Student: The target is a glutaredoxin domain-containing protein from Candidatus Schekmanbacteria.

Target sequence: MNYDGILFLLRNDKKFCPNCEELRSIWLQNNLSKKIEIKHIDWEDRSEVIKALGEKGCPQFQILTDDKIPGIEVKEYNRNRYLTSVYDISLWWNKKYGAPVRASKE

Starting minibinder: PTPEDLENMRIRRRLRRFILIYARAVKRYEREGDPENKKIAREFMEEAHALYLMYGKKLGLPPIPLEKFLRINQ

Modelled complex:
Amino acid sequence: MNYDGILFLLRNDKKFCPNCEELRSIWLQNNLSKKIEIKHIDWEDRSEVIKALGEKGCPQFQILTDDKIPGIEVKEYNRNRYLTSVYDISLWWNKKYGAPVRASKE
Amino acid sequence: PTPEDLENMRIRRRLRRFILIYARAVKRYEREGDPENKKIAREFMEEAHALYLMYGKKLGLPPIPLEKFLRINQ
Repeated sequence: MNYDGILFLLRNDKKFCPNCEELRSIWLQNNLSKKIEIKHIDWEDRSEVIKALGEKGCPQFQILTDDKIPGIEVKEYNRNRYLTSVYDISLWWNKKYGAPVRASKE
Repeated sequence: PTPEDLENMRIRRRLRRFILIYARAVKRYEREGDPENKKIAREFMEEAHALYLMYGKKLGLPPIPLEKFLRINQ
């Protein structure tokens, strides 16, 4: 599969991550499954997202394309470009796919 | 209402919102007939079910097996 990005989300088996579920709902409602891969992160083992993006928080969105979208502050770790907030991620998705923009919870 | 009552109301609204969104998306993916979409829809219903069990326990709601949960939301 040729994805535009990877969305790292926490699993629902131990705790609830509202920001993760906001992005999952946008992903699902706007048919992004063929554009964006979801990788699930365990609450107690965040090594995959830390190795990829250098931060353990979720949600995180790794950008795999060369797109440059004005007004969005892209972070970088070991040449991996990424976003860390619901607002920034949903805005990137809005500009690329027309999906809705959401603010972060709290 | 107590602070606990207010938190429980917030949790119930979030639970209903996400479960409803996921159930609608499952119906859409299943209608499309794509095997990958059906797998994706099943995975999301499993995540929604996990949310229901986790917050339902906190709210005193009875547990529902996955198979029954899938029928209610289809």

Tutor: All structures and effects on binding here are computed from a model of the interface, not measured.

Student: Is the binder predicted to bind worse after E47A, in its second helix?

Tutor: Yes, worse. In the starting design, E47 hydrogen-bonds to the target's N12 and forms a salt bridge with its R24. Alanine can do neither, which may be why the mutant has no reliable placement on the target.

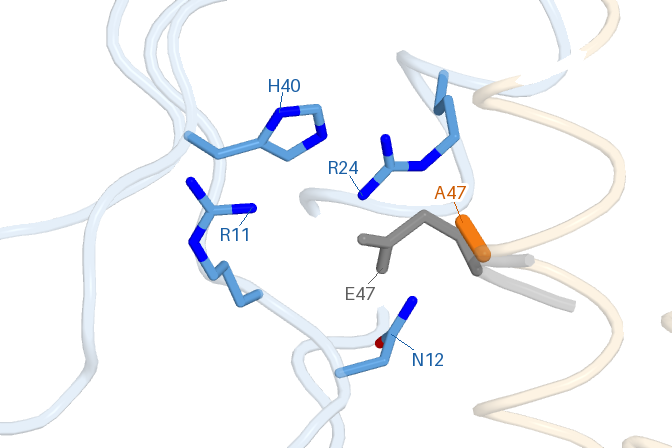
E47A overlaid on the starting pose near target N12 and R24, with the old side chain gray, the new one orange and target residues blue. Dashes in these pictures mark polar contacts in a single prediction; the text follows the consensus of the predictions, so the two can differ.

Student: Is predicted binding worse or better with F44R, on the same helix?

Tutor: Worse. F44 lies against the target's R24, W27, L28 and I38. Arginine would bring a positive charge into a largely hydrophobic patch, beside another arginine, and the model cannot dock this mutant with confidence.

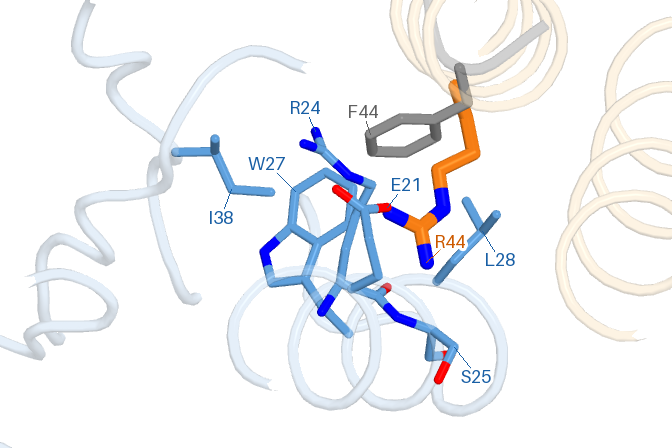
F44R overlaid on the starting pose, with target R24, W27, L28 and I38.

Student: True or false: relative to the running best, L51G is expected to favor binding.

Tutor: False; it is expected to disfavor binding. L51, in the second helix, rests on the target's N12, F16 and E21. Glycine removes that packing and tends to loosen helices, either of which could explain the uncertain pose. The starting design remains the running best.

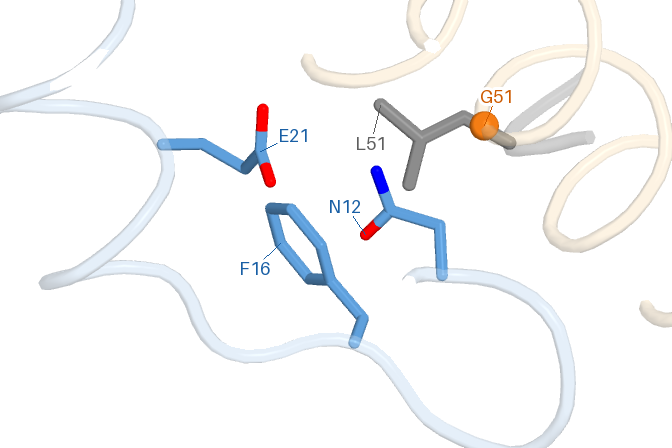
L51G overlaid on the starting pose, with target N12, F16 and E21.

Student: True or false: R28K, in the first helix, would boost predicted affinity.

Tutor: True, it rises greatly, and this mutant becomes the running best. R28 hydrogen-bonds to the target's N31; lysine keeps that bond and also packs against target L28 and Q29. The pose shifts: binder R17 reaches target P18 and binder R24 gains a backbone hydrogen bond with Q29, while binder F18 and I21 give up some packing. The slimmer lysine tip may let the helix seat differently.

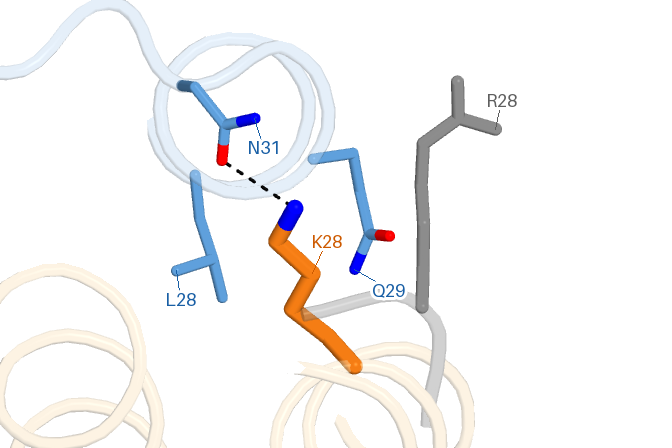
R28K with target L28, Q29 and N31, the old binder overlaid on the new pose.

Student: How would you classify the modelled effect of A25N on affinity: enhancing, neutral or detrimental?

Tutor: Strongly enhancing, so it is carried forward too. Alanine and asparagine alike only graze the target's L28 and Q29 from the first helix, so local contacts don't explain the gain. Elsewhere, binder R17 and I21 pick up target F16, and binder R24 trades its bond with Q29 for one with S25.

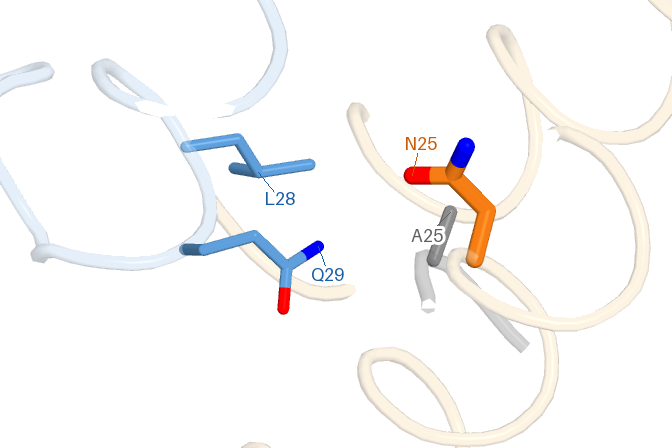
A25N beside target L28 and Q29.

Student: Is the binder expected to bind worse than the running best after E32D?

Tutor: Yes, far worse. E32, in the first helix, just brushes the target's N31, and the shorter aspartate makes no lasting contact. The pose shifts, taking binder R17 and I21 off target F16, though binder F18 gains packing on E21 and E22. Aspartate suits helices less well than glutamate, which might contribute.

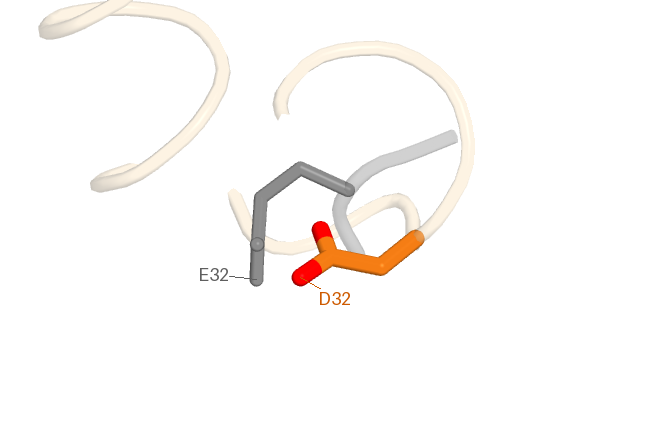
E32D, with the old binder overlaid on the new pose and no target residue near enough to draw.

Student: Is modelled binding worse or better with E47W?

Tutor: Much worse. Here E47 still has its hydrogen bond to target N12 and salt bridge to target R24, despite the like charge of E21 nearby. Tryptophan drops the charge and probably crowds this polar spot; no convincing pose emerges.

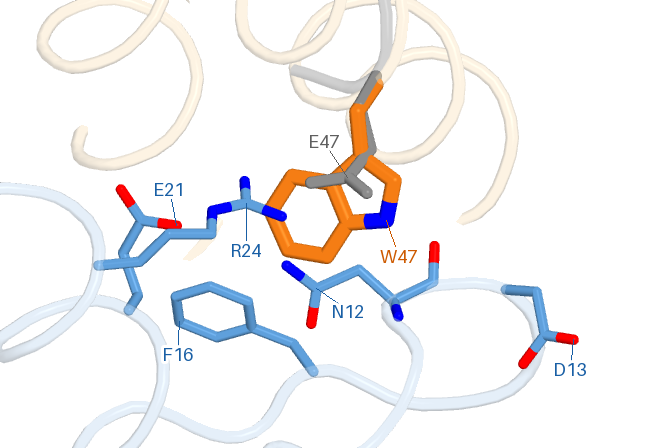
E47W overlaid on the earlier pose, with target N12, E21 and R24.

Student: True or false: I21N, in the first helix, would favor binding in the prediction.

Tutor: False; it would heavily disfavor it. I21 packs against the target's F16 and E21, and with asparagine the binder finds no dependable position. A polar amide is probably a poor partner for the F16 ring in this pose.

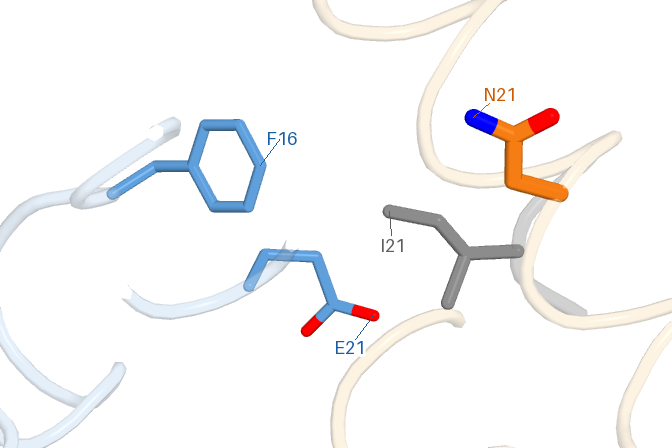
I21N overlaid on the earlier pose, with target F16 and E21.

Student: True or false: R17K would raise computed affinity.

Tutor: False; it stays about level. From the first helix, R17 leans on the target's F16 and P18. Lysine retains only the F16 contact, suggesting that either long, basic side chain will serve. The running best keeps arginine.

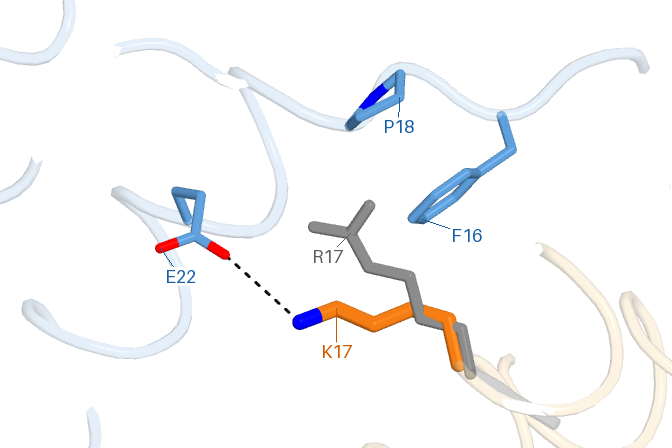
R17K with target F16, P18 and E22.

Student: Is R14Q predicted to be enhancing, neutral or detrimental?

Tutor: Severely detrimental. R14, a turn earlier in that helix, lies against the target's F16, and the mutant cannot be placed reliably. Arginine's long chain and flat, charged tip suit an aromatic ring; the shorter, neutral glutamine may be unable to substitute.

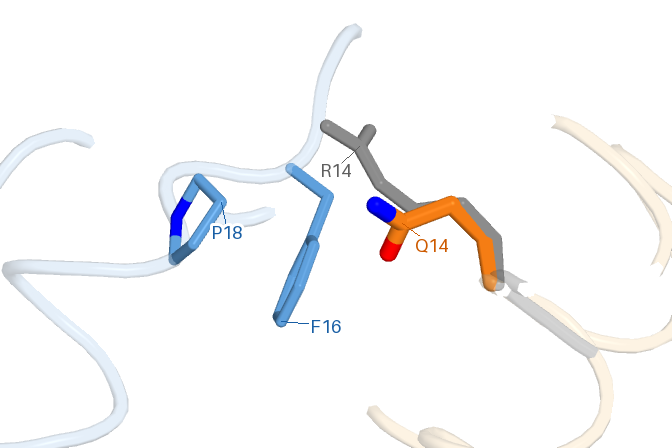
R14Q overlaid on the earlier pose, with target F16 and P18.

Student: Does the model make the binder worse after R24E?

Tutor: Yes, by a wide margin. The binder's R24, in the first helix, hydrogen-bonds to target S25 and packs against Q29. With glutamate, the docking becomes uncertain. It cannot donate a hydrogen bond as arginine does, and the target's nearby E21 may repel it.

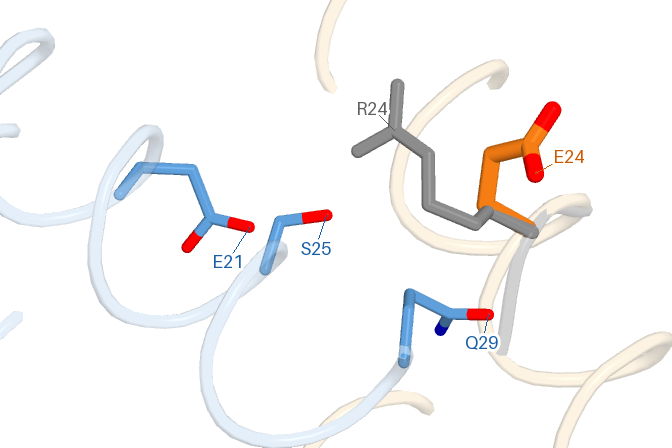
R24E overlaid on the earlier pose, with target E21, S25 and Q29.

Student: Is predicted binding worse or better with M54L, late in the second helix?

Tutor: Neither; it is essentially unchanged. Leucine packs against the target's K14 as methionine does, presumably along the lysine's nonpolar stem. Binder E47 loses its packing on N12 and its closeness to E21, with no evident net effect. M54 stays.

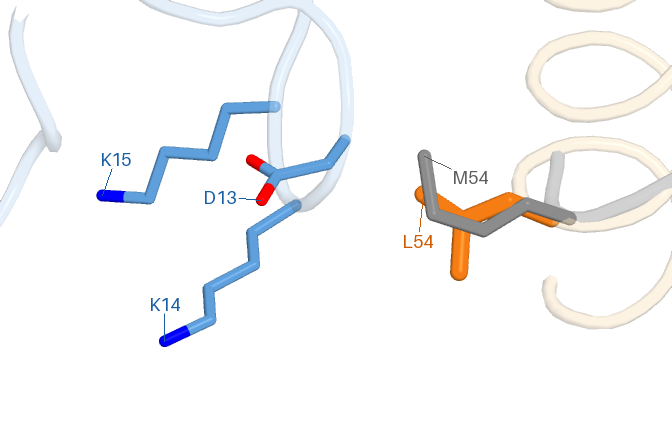
M54L with target D13, K14 and K15.

Student: True or false: R12M is expected to favor binding over the running best.

Tutor: True, and this mutant is the new running best. Neither side chain at this first-helix position holds a contact with the target, so the effect seems indirect. The pose shifts: binder I11 and L15 now cover target F16, R17 and I21 leave it, and binder F18 packs on E21. That puts more hydrophobic side chains around the ring, though the contacts don't reveal why methionine prompts the move.

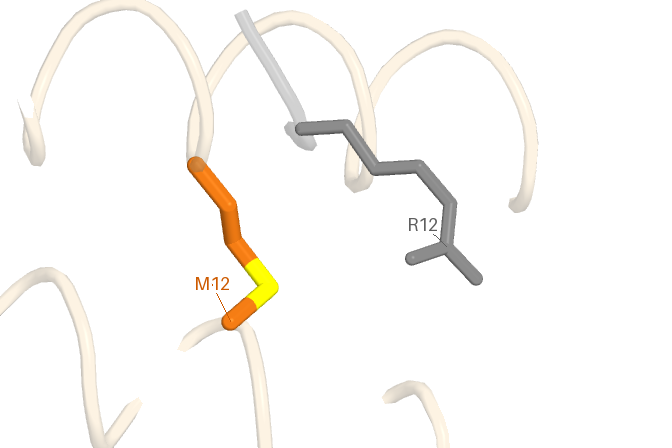
R12M, with the old binder overlaid on the new pose and no target residue near enough to draw.

Student: True or false: E47A, now made on this running best, would boost predicted affinity.

Tutor: False; it stays about level. In this pose E47 merely packs on the target's N12, without its former hydrogen bond or salt bridge. Alanine skims N12, and binder L51 gains a contact with D13. The mutation that hurt the starting design probably has little left to remove. It is not kept.

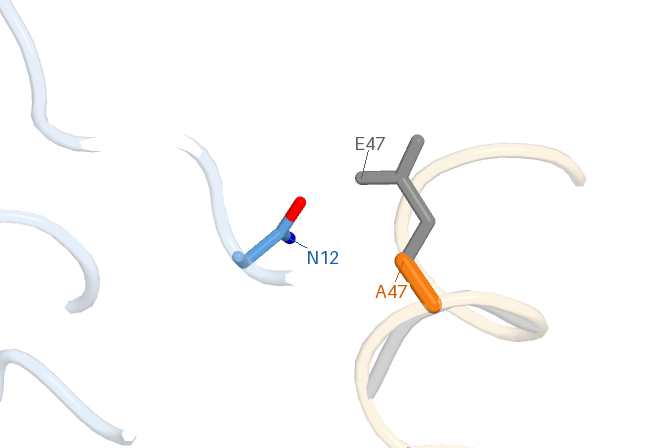
E47A beside target N12.

Student: How does the prediction classify M54Q: enhancing, neutral or detrimental?

Tutor: Neutral, so methionine remains. Glutamine replaces the packing on target K14 with a hydrogen bond to the backbone of D13. Together with the leucine mutant, this suggests that the position accepts either polar or nonpolar contact with the loop.

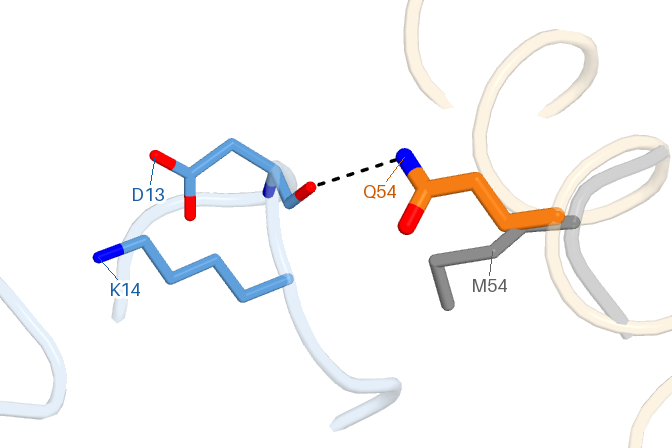
M54Q with target D13 and K14.

Student: Is the binder predicted to bind worse after I21P?

Tutor: No, about the same, and I21 stays. It now packs on the target's Q29, while proline has no persistent contact. Asparagine was tested when this position touched F16, so it may matter less since the shift. Proline usually strains a helix, however, and the contacts don't explain that tolerance.

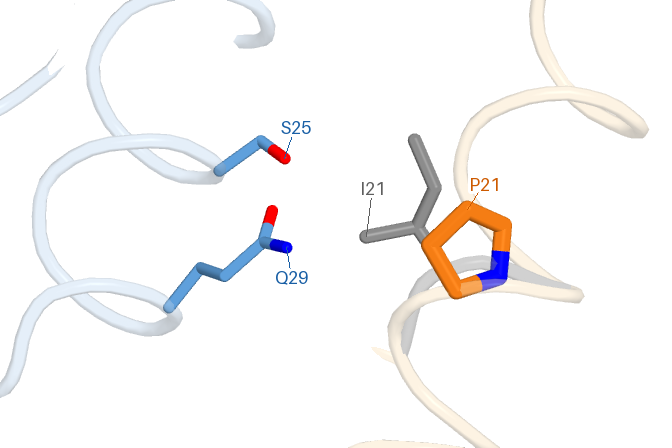
I21P near target S25 and Q29.

Student: Is computed binding worse or better with L51M?

Tutor: Neither, so leucine is retained. L51 packs on the target's N12 and K15; methionine does too, and also reaches F16. Given the earlier loss with glycine, a sizeable nonpolar side chain seems useful here, with some freedom in shape.

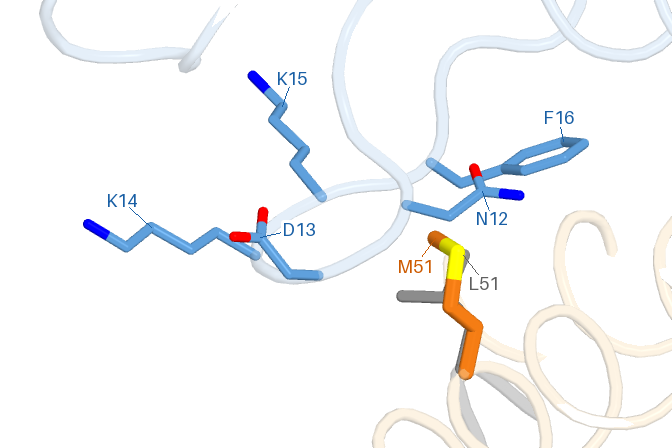
L51M with target N12, K15 and F16.

Student: True or false: E36I, at the start of the second helix, would favor modelled binding.

Tutor: False; it would be about unaffected, and E36 stays. Glutamate forms a salt bridge with the target's K34, whereas isoleucine makes no regular contact. The bridge may be worth little because water competes for charges at an interface's edge.

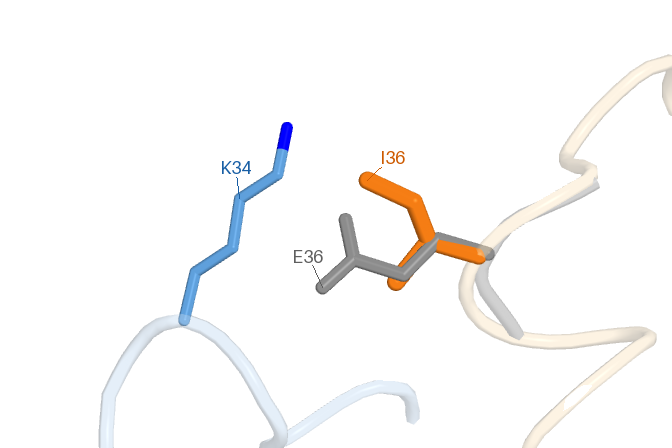
E36I near target K34.

Student: True or false: F18A, in the first helix, would increase predicted affinity.

Tutor: False; it holds roughly level, and F18 stays. The ring packs against the target's F16, E21, E22 and S25, while alanine keeps only E21. Binder Y22 gains packing on target R24, which might compensate, but the contacts don't fully explain so small an effect.

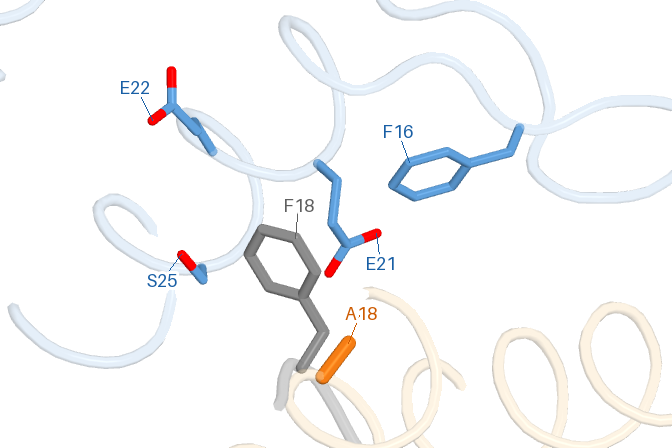
F18A with target F16, E21, E22 and S25.

Student: Which design is best overall?

Tutor: The one carrying R28K, A25N and R12M. It has a confidently modelled interface and is predicted to bind far better than the starting design.

Final sequence: PTPEDLENMRIMRRLRRFILIYARNVKKYEREGDPENKKIAREFMEEAHALYLMYGKKLGLPPIPLEKFLRINQ

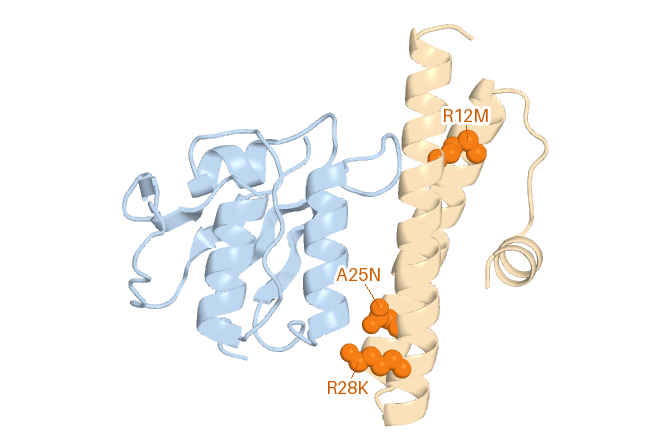
The final complex, with the target pale blue, the binder pale orange and side chains that differ from the start as orange spheres.

Student: What does this target want from a binder?

Tutor: The predictions favor covering the target's F16 and its W27–L28 patch. Binder I11, R14, L15, F18 and Y55 surround F16, while I40 and F44 cover the patch, with Y22 and Y29 also against L28. They favor arginine at binder positions 14 and 24, phenylalanine at 44 and leucine or methionine at 51, though several of these were tested only in earlier poses. Lysine at 28 and asparagine at 25, facing target L28 and Q29, bring the largest predicted gains, and methionine at 12 appears to help indirectly.

They disfavor R14Q, R24E, E32D, F44R, E47W and L51G. Binder positions 17, 18, 36 and 54 tolerate the mutations tried. Positions 21 and 47 seem to depend on the pose: avoid a polar residue at 21 when it lies on F16, and keep glutamate at 47 when it bonds to the target's N12 and R24.